Interviewer: The target is a bacterial DUF4440 domain-containing protein.

Target sequence: MKATHTKQAIREAMDHLIDRATNFDIEALDTIYHEDFHTTLIMPDSTVQTFNKIEFKAHFAKQAEEGKTQLNTWAEWHDYHILGDSAVCVLSRKHSGMNGEEMKLLCNIELRFEDGRWQVLREQIFLRPLTEA

Starting minibinder: MSKAEELIELLRKQANKRNPTRFLYALAGFILDKMRAKGDEAGREFLNKVAELVREKDPKEKEKALDEIKKIIKDFDEETLDYFLEAYERIARR

Predicted starting complex, target first:
């Protein structure tokens, strides 16, 4: 049995999220995202969009109808922090389907251990044009 | 049959399929995009009701959800209804 409250366990949970989300597995996302899930996207011009769990799954489903067979799977990991049944993961991602413009994403992901598994509770995603590399 | 009635009949068809989840959530994504661009609260209600329709298993409750959607969309203009009918057809071709 693997230890459940380690950086490795958080990484495995995040790898699972990325794998299922980039393949548009809407039903898997239903178990990965907490029922109270909320995401905040901060655009380069500082405008803000928010999505609850239903809205975010709808967003992924629409992209599957419009997009390619798989989203960009690239990730660069910066930090993991665990405190009790809460964790924060900071990573960078790439996204090429939003508005048709390629973007670099800085993601702050909050997880909660509940029902025997780590679930994604909140995301804060800062979008930047790739030209800011 | 009006475009609103046509859309309701198409939604009923999809809601009664064995696995409606991906289709109806994809349509909800088109609703989200259209309504966010306009800031339209009626569109947000439409999106939420389609999501409820996805989760509903009881045929009687499905019909209640469809009746509520009908009330919401009957006041949509023709361009909006055409947008949703076109989105439906795009998804259905997959």
């Amino acid at each position: 049995m693997k230890a459940t409250h380690t950086k490795q366990a958080i990484r495995e949970a995040m790898d699972h999220l990325i794998d299922r989300a980039t393949n548009f597995d809407i039903e898997a996302l239903d178990t990965i995202y907490h029922e109270d899930f909320h995401t905040t996207l901060i655009m380069p011009d500082s405008t803000v969009q928010t999505f609850n769990k239903i809205e975010f799954k709808a967003h992924f489903a629409k992209q599957a109808e419009e997009g390619k067979t798989q989203l960009n799977t690239w990730a660069e990991w910066h930090d993991y922090h665990i405190l009790g049944d809460s964790a924060v993961c900071v990573l960078s991602r790439k996204h090429s389907g939003m508005n048709g413009e390629e973007m670099k994403l800085l993601c702050n992901i909050e997880l909660r251990f509940e029902d025997g598994r780590w679930q994604v509770l909140r995301e804060q995603i800062f979008l930047r044009p790739l030209t800011e590399a | 049959m009006s475009k609103a009635e046509e859309l309701i009949e198409l939604l009923r068809k999809q809601a009664n399929k064995r696995n409606p989840t991906r289709f109806l959530y994809a349509l909800a994504g088109f609703i989200l995009d259209k309504m966010r661009a306009k800031g339209d609260e009626a569109g947000r209600e439409f999106l939420n009701k389609v999501a409820e329709l996805v989760r509903e298993k009881d045929p009687k409750e499905k019909e209640k959800a469809l009746d509520e959607i009908k009330k919401i969309i009957k006041d949509f203009d023709e361009e909006t209804l055409d947008y949703f009918l076109e989105a439906y057809e795009r998804i259905a071709r997959r």

Designer: Every structure and outcome here is computed, with none measured in an assay.

Interviewer: The first candidate puts phenylalanine in place of the binder's Gly29, which grazes the target's Ala58 and Lys62, and glutamine in place of Arg36, which contacts the target's Thr50, Phe51 and Glu55. Does it gain or lose affinity?

Designer: It loses a great deal of predicted affinity, and no reliable complex emerges. Crowding at position 29 or losing the salt bridge to Glu55 could each be responsible.

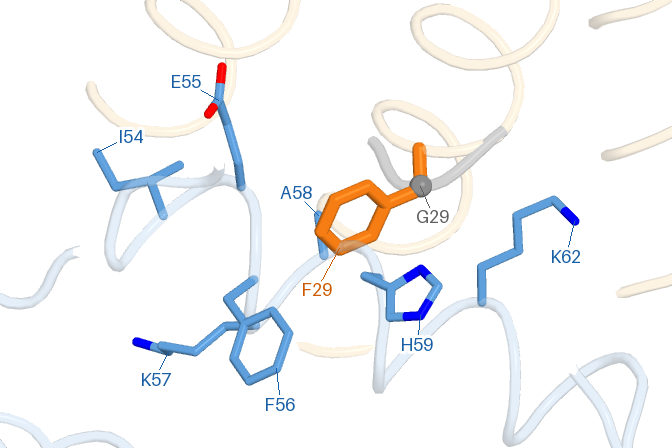
Phenylalanine in place of Gly29, overlaid on the parent's pose near Ala58 and Lys62, with old side chains gray, new ones orange and target residues blue. The close-ups each come from a single predicted structure, whose polar contacts are dashed; the text follows the consensus of the predictions, so the two can differ.

Interviewer: Next come arginine in place of the binder's Ala26, which rests against the target's Ala61 and Glu65, and methionine in place of Phe30, which lies on the target's Lys62 and Glu66. Is binding better?

Designer: No, it is predicted to be far worse, with no convincing pose. Arginine may be too big for alanine's space, but the swaps aren't separated here.

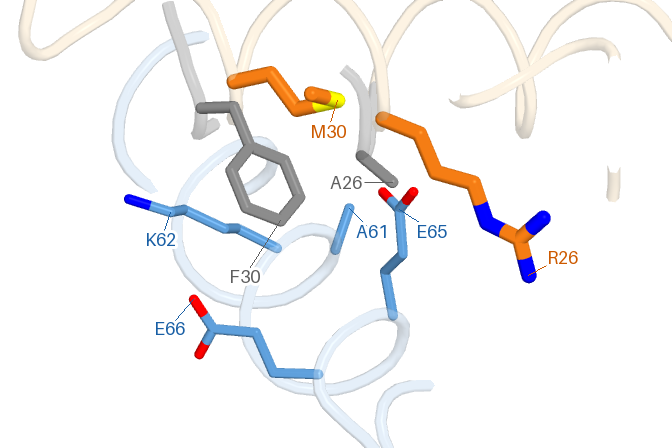
Arginine and methionine in place of Ala26 and Phe30, near Ala61, Lys62, Glu65 and Glu66.

Interviewer: With only tryptophan in place of the binder's Gly29, beside the target's Ala58 and Lys62, is the binder stronger or weaker?

Designer: Much weaker in the prediction, and its placement is uncertain. The helices probably pass too closely here for a large ring.

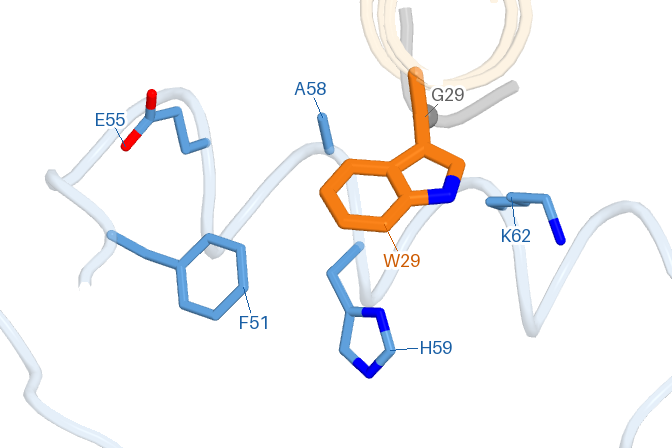
Tryptophan in place of Gly29, near Glu55, Ala58 and Lys62.

Interviewer: Does alanine in place of the binder's Leu7, a first-helix residue with no lasting target contact, gain or lose affinity?

Designer: It gains predicted affinity and becomes the parent sequence. Alanine makes no steady contact either, so contacts don't explain the gain.

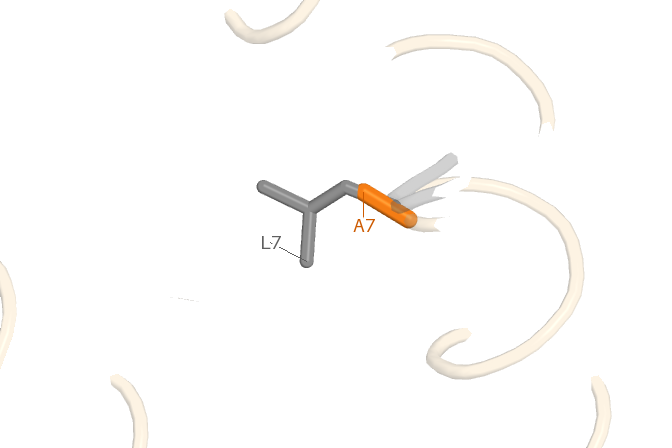
Alanine in place of Leu7, with no target residue nearby.

Interviewer: Is binding better with leucine in place of the binder's Arg36, which forms a salt bridge with the target's Glu55?

Designer: No, modelled binding is far worse, without a dependable pose. Leucine cannot pair with a carboxylate. Both replacements tried here remove the positive charge, which suggests it matters in these early designs.

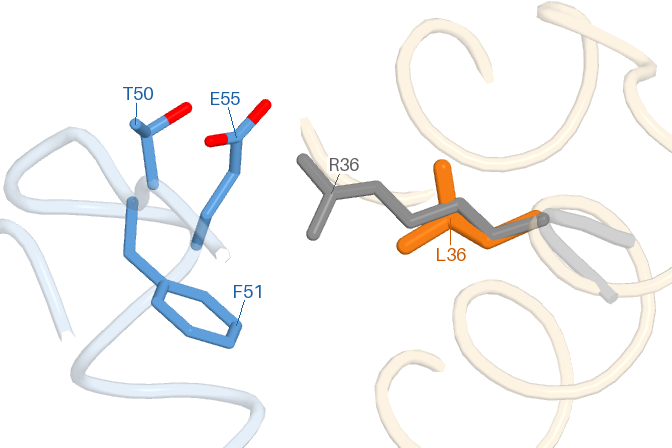
Leucine in place of Arg36, overlaid on the parent's pose near Thr50, Phe51 and Glu55.

Interviewer: The binder's Arg22 pairs with the target's Glu65. Would valine in its place make a stronger or weaker binder?

Designer: A far weaker one is predicted, with no settled pose. Valine lacks arginine's reach and charge and suits helices less well, any of which could matter.

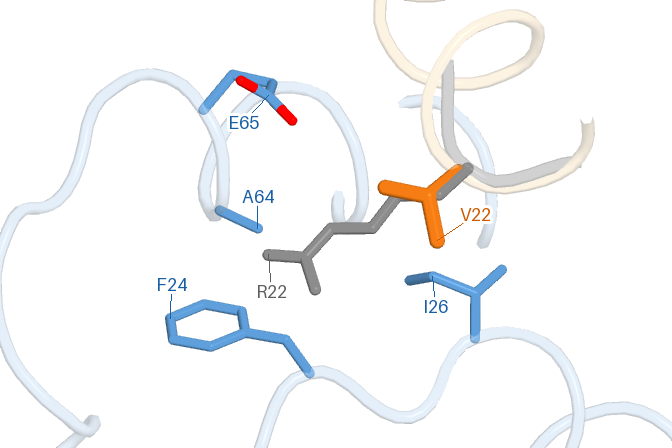
Valine in place of Arg22, overlaid on the parent's pose near Ala64 and Glu65.

Interviewer: What about histidine in place of the binder's Phe30, the ring against the target's Lys62 and Glu66? Gain or loss?

Designer: A large predicted loss. Histidine keeps Lys62 but leaves Glu66. Elsewhere, the binder's Arg18, Tyr25 and Arg55 make new contacts with the target's Glu65, Lys57 and Asp30, respectively, while Tyr25, Leu32 and Ile91 lose Ala58, Glu55 and Glu65. A smaller, more polar ring probably covers the carbon stems of Lys62 and Glu66 poorly, letting the interface shift.

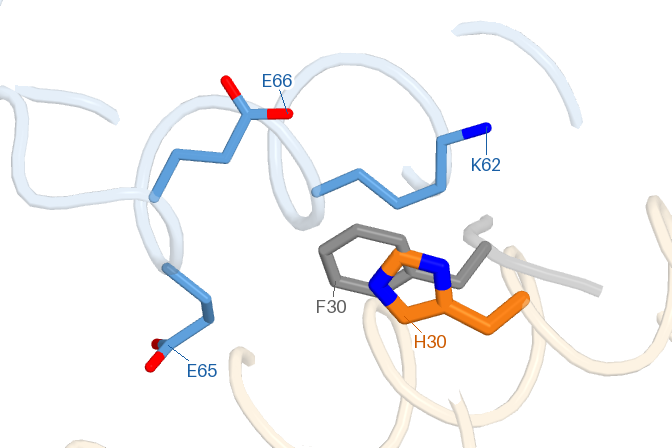
Histidine in place of Phe30, near Lys62, Glu65 and Glu66.

Interviewer: The binder's terminal Arg94 now has a salt bridge to the target's Glu65. Is binding better with tyrosine in its place?

Designer: It is predicted to be much worse, and no trustworthy pose forms. This acidic patch likely prefers a flexible, positive side chain to a neutral ring.

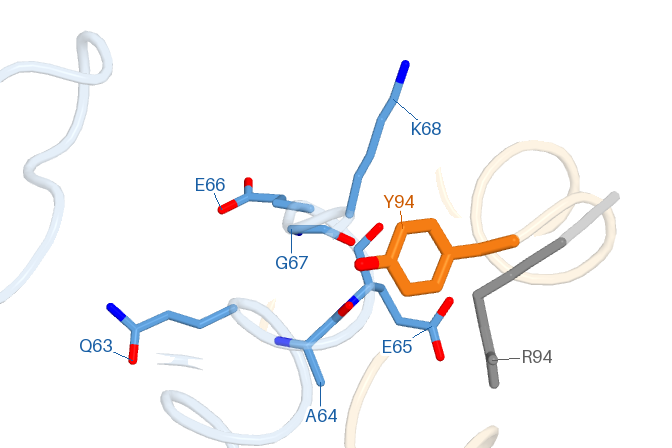
Tyrosine in place of Arg94, overlaid on the parent's pose near Glu65 and Glu66.

Interviewer: Take lysine in place of the binder's Arg55 and isoleucine in place of its Glu56. Neither old residue touches the target consistently. Stronger or weaker?

Designer: Stronger, by the prediction, and both swaps enter the parent sequence. Lys55 just reaches the target's Asp30, while Ile56 has no steady contact. Charge attraction may help, but neither swap can be credited alone.

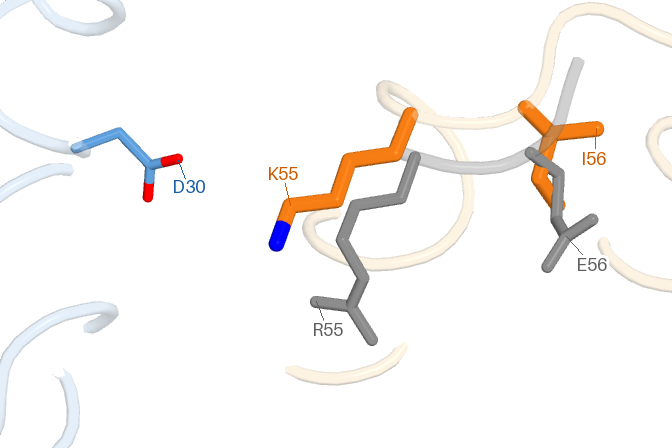
Lysine and isoleucine in place of Arg55 and Glu56, with the target's Asp30.

Interviewer: The binder's Tyr83, in the fifth helix, has no regular target contact. Does alanine in its place gain or lose affinity?

Designer: It gains computed affinity, so the parent sequence now includes Ala83. It has no steady contact either, and the interface offers no explanation.

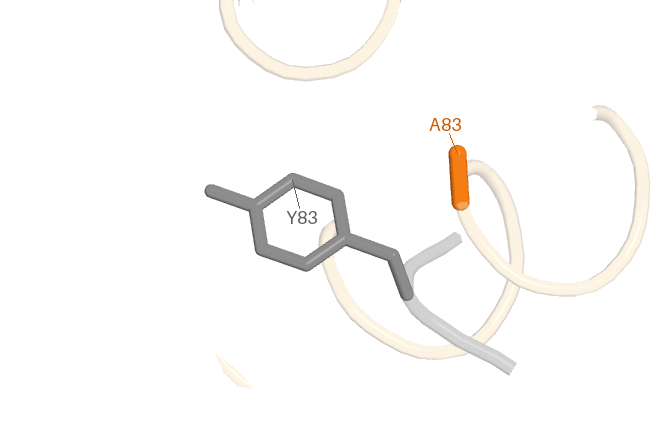
Alanine in place of Tyr83, with no target residue nearby.

Interviewer: Now serine in place of the binder's Ala26, against the target's Ala61 and Glu65, and lysine in place of Arg94, currently hydrogen-bonded to Glu65's backbone. Is binding better?

Designer: No, it is predicted to be worse. Serine keeps alanine's contacts, and lysine keeps the hydrogen bond while also leaning against Glu65. The contacts don't account for the drop, and either swap could cause it.

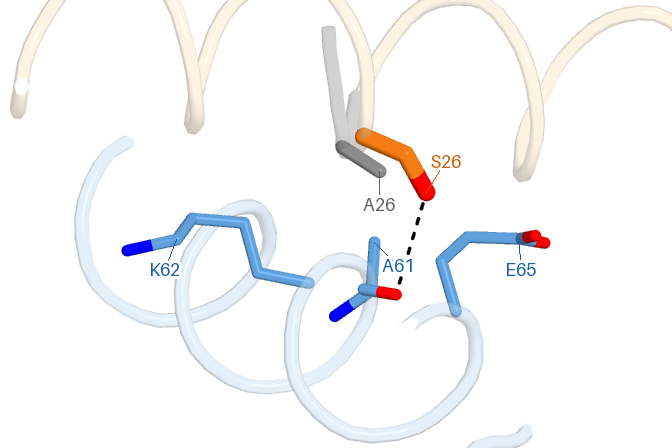
Serine in place of Ala26, near Ala61, Lys62 and Glu65.

Interviewer: In this parent sequence, the binder's Arg22 lies against the target's Ala61 and Ala64. Is phenylalanine in its place stronger or weaker?

Designer: Far weaker as modelled, with no credible pose. Small and large hydrophobic replacements both fare badly, so the position seems to need arginine's flexible length, its charge, or both.

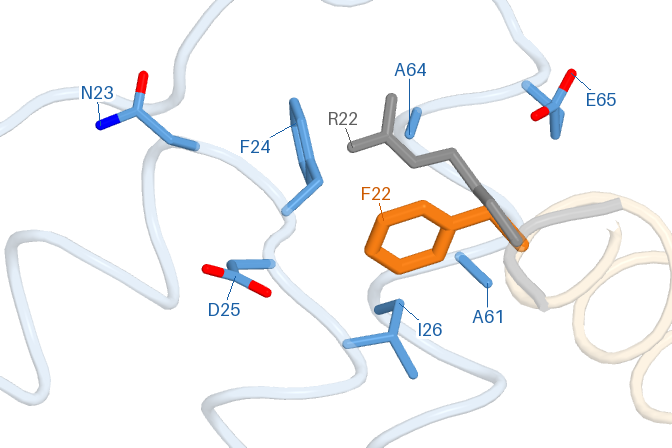
Phenylalanine in place of Arg22, overlaid on the parent's pose near Ala61, Ala64 and Glu65.

Interviewer: Does glutamate in place of the binder's Lys13, which has no persistent target contact, gain or lose affinity?

Designer: Neither: predicted affinity is about the same, and the parent sequence stays. Glutamate also sits clear of the target, which probably explains why reversing the charge is tolerated.

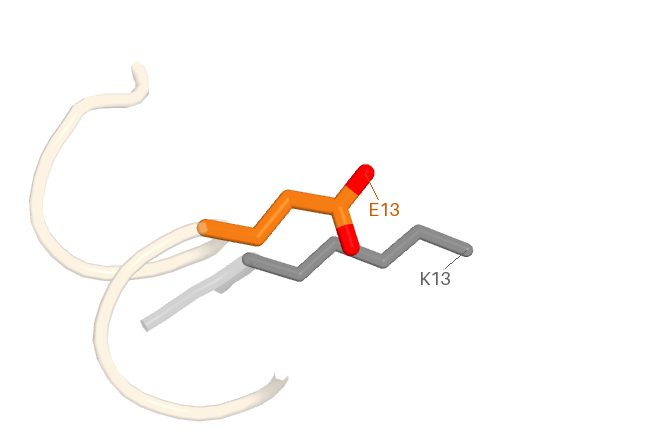
Glutamate in place of Lys13, with no target residue nearby.

Interviewer: Is binding better with methionine alone in place of the binder's Phe30, over the target's Lys62 and Glu66?

Designer: Not better; the prediction is essentially unchanged, so Phe30 stays. Methionine keeps both contacts, suggesting that nonpolar coverage matters more than a ring. That casts suspicion on Arg26 in the earlier pairing, although the parent sequence has since changed.

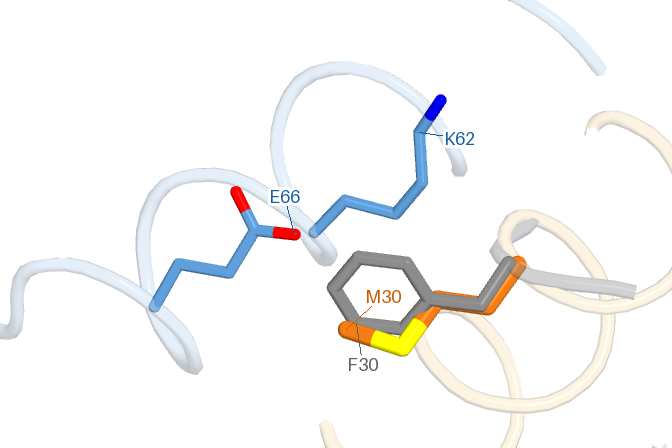
Methionine in place of Phe30, near Lys62 and Glu66.

Interviewer: The binder's Tyr25 touches the target's Ile26, Ile54, Lys57 and Ala58, and hydrogen-bonds to Lys57. Its Leu47 touches the target's Ile54, Glu55 and Ala58. With isoleucine in place of Tyr25 and glycine in place of Leu47, is it stronger or weaker?

Designer: Much weaker, in the prediction. Ile25 meets Ile26, Ala58 and Ala61 but loses Ile54 and Lys57. Gly47 only brushes Ile54, and the binder's Arg22 leaves Ala61. Uncovering Ile54 is a likely cost, though each swap's share is unknown.

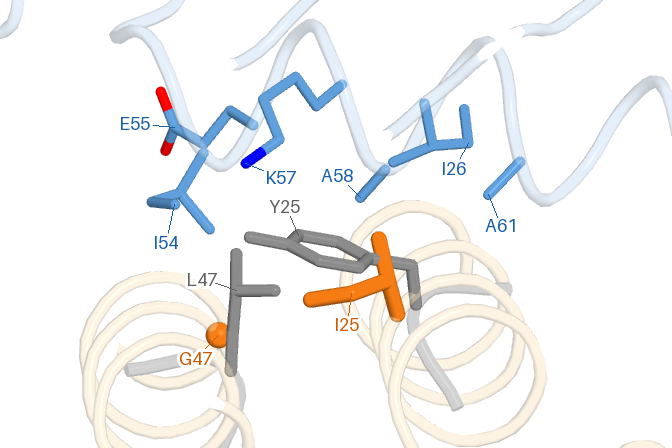
Isoleucine and glycine in place of Tyr25 and Leu47, near Ile26, Ile54, Lys57 and Ala58.

Interviewer: The binder's Ala51 also rests on the target's Ile54. Does glycine in its place gain or lose affinity?

Designer: It loses predicted affinity. Glycine hardly reaches Ile54, so the missing methyl group probably matters, and glycine may also loosen the helix.

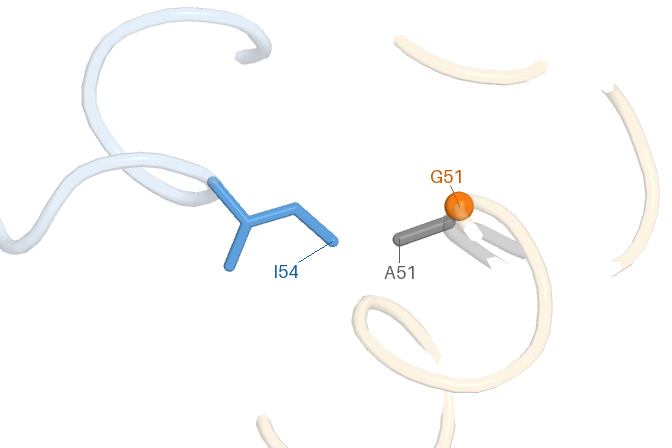
Glycine in place of Ala51, beside Ile54.

Interviewer: Which design comes out best overall?

Designer: The one carrying Ala7, Lys55, Ile56 and Ala83. It is predicted to bind far better than the start, with a confidently modelled interface in which Lys55 forms a salt bridge to the target's Asp30.

Final sequence: MSKAEEAIELLRKQANKRNPTRFLYALAGFILDKMRAKGDEAGREFLNKVAELVKIKDPKEKEKALDEIKKIIKDFDEETLDAFLEAYERIARR

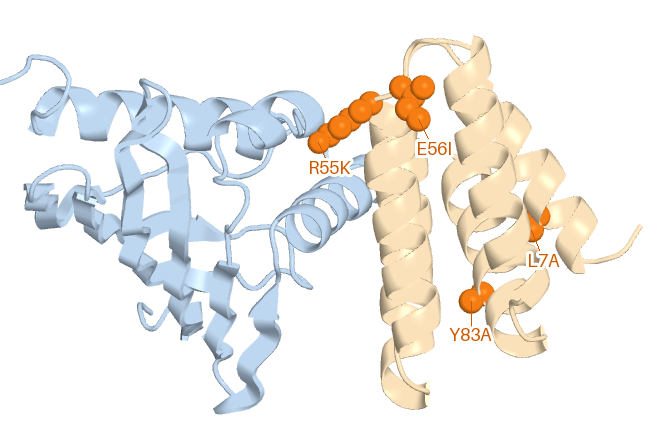
The final complex, with the target pale blue, the binder pale orange and side chains that differ from the start as orange spheres.

Interviewer: What does this target want from a binder?

Designer: The predictions favor covering the target's Ile54 and the neighboring helix face with the binder's Tyr25, Leu47 and Ala51. They favor small residues at binder positions 26 and 29, and phenylalanine or methionine at 30, across the target's Lys62 and Glu66. Around that core, they favor keeping arginines at 22, 36 and 94, although Arg36 is not among the final contacts. The binder's Asp33, Arg44 and Lys55 pair with the target's Lys62, Glu55 and Asp30, respectively.

They disfavor bulky rings at 29, histidine at 30, hydrophobic replacements for those arginines, and glycine against Ile54. The predicted gains all come from positions that had no steady target contact, so keep the core and explore outside it.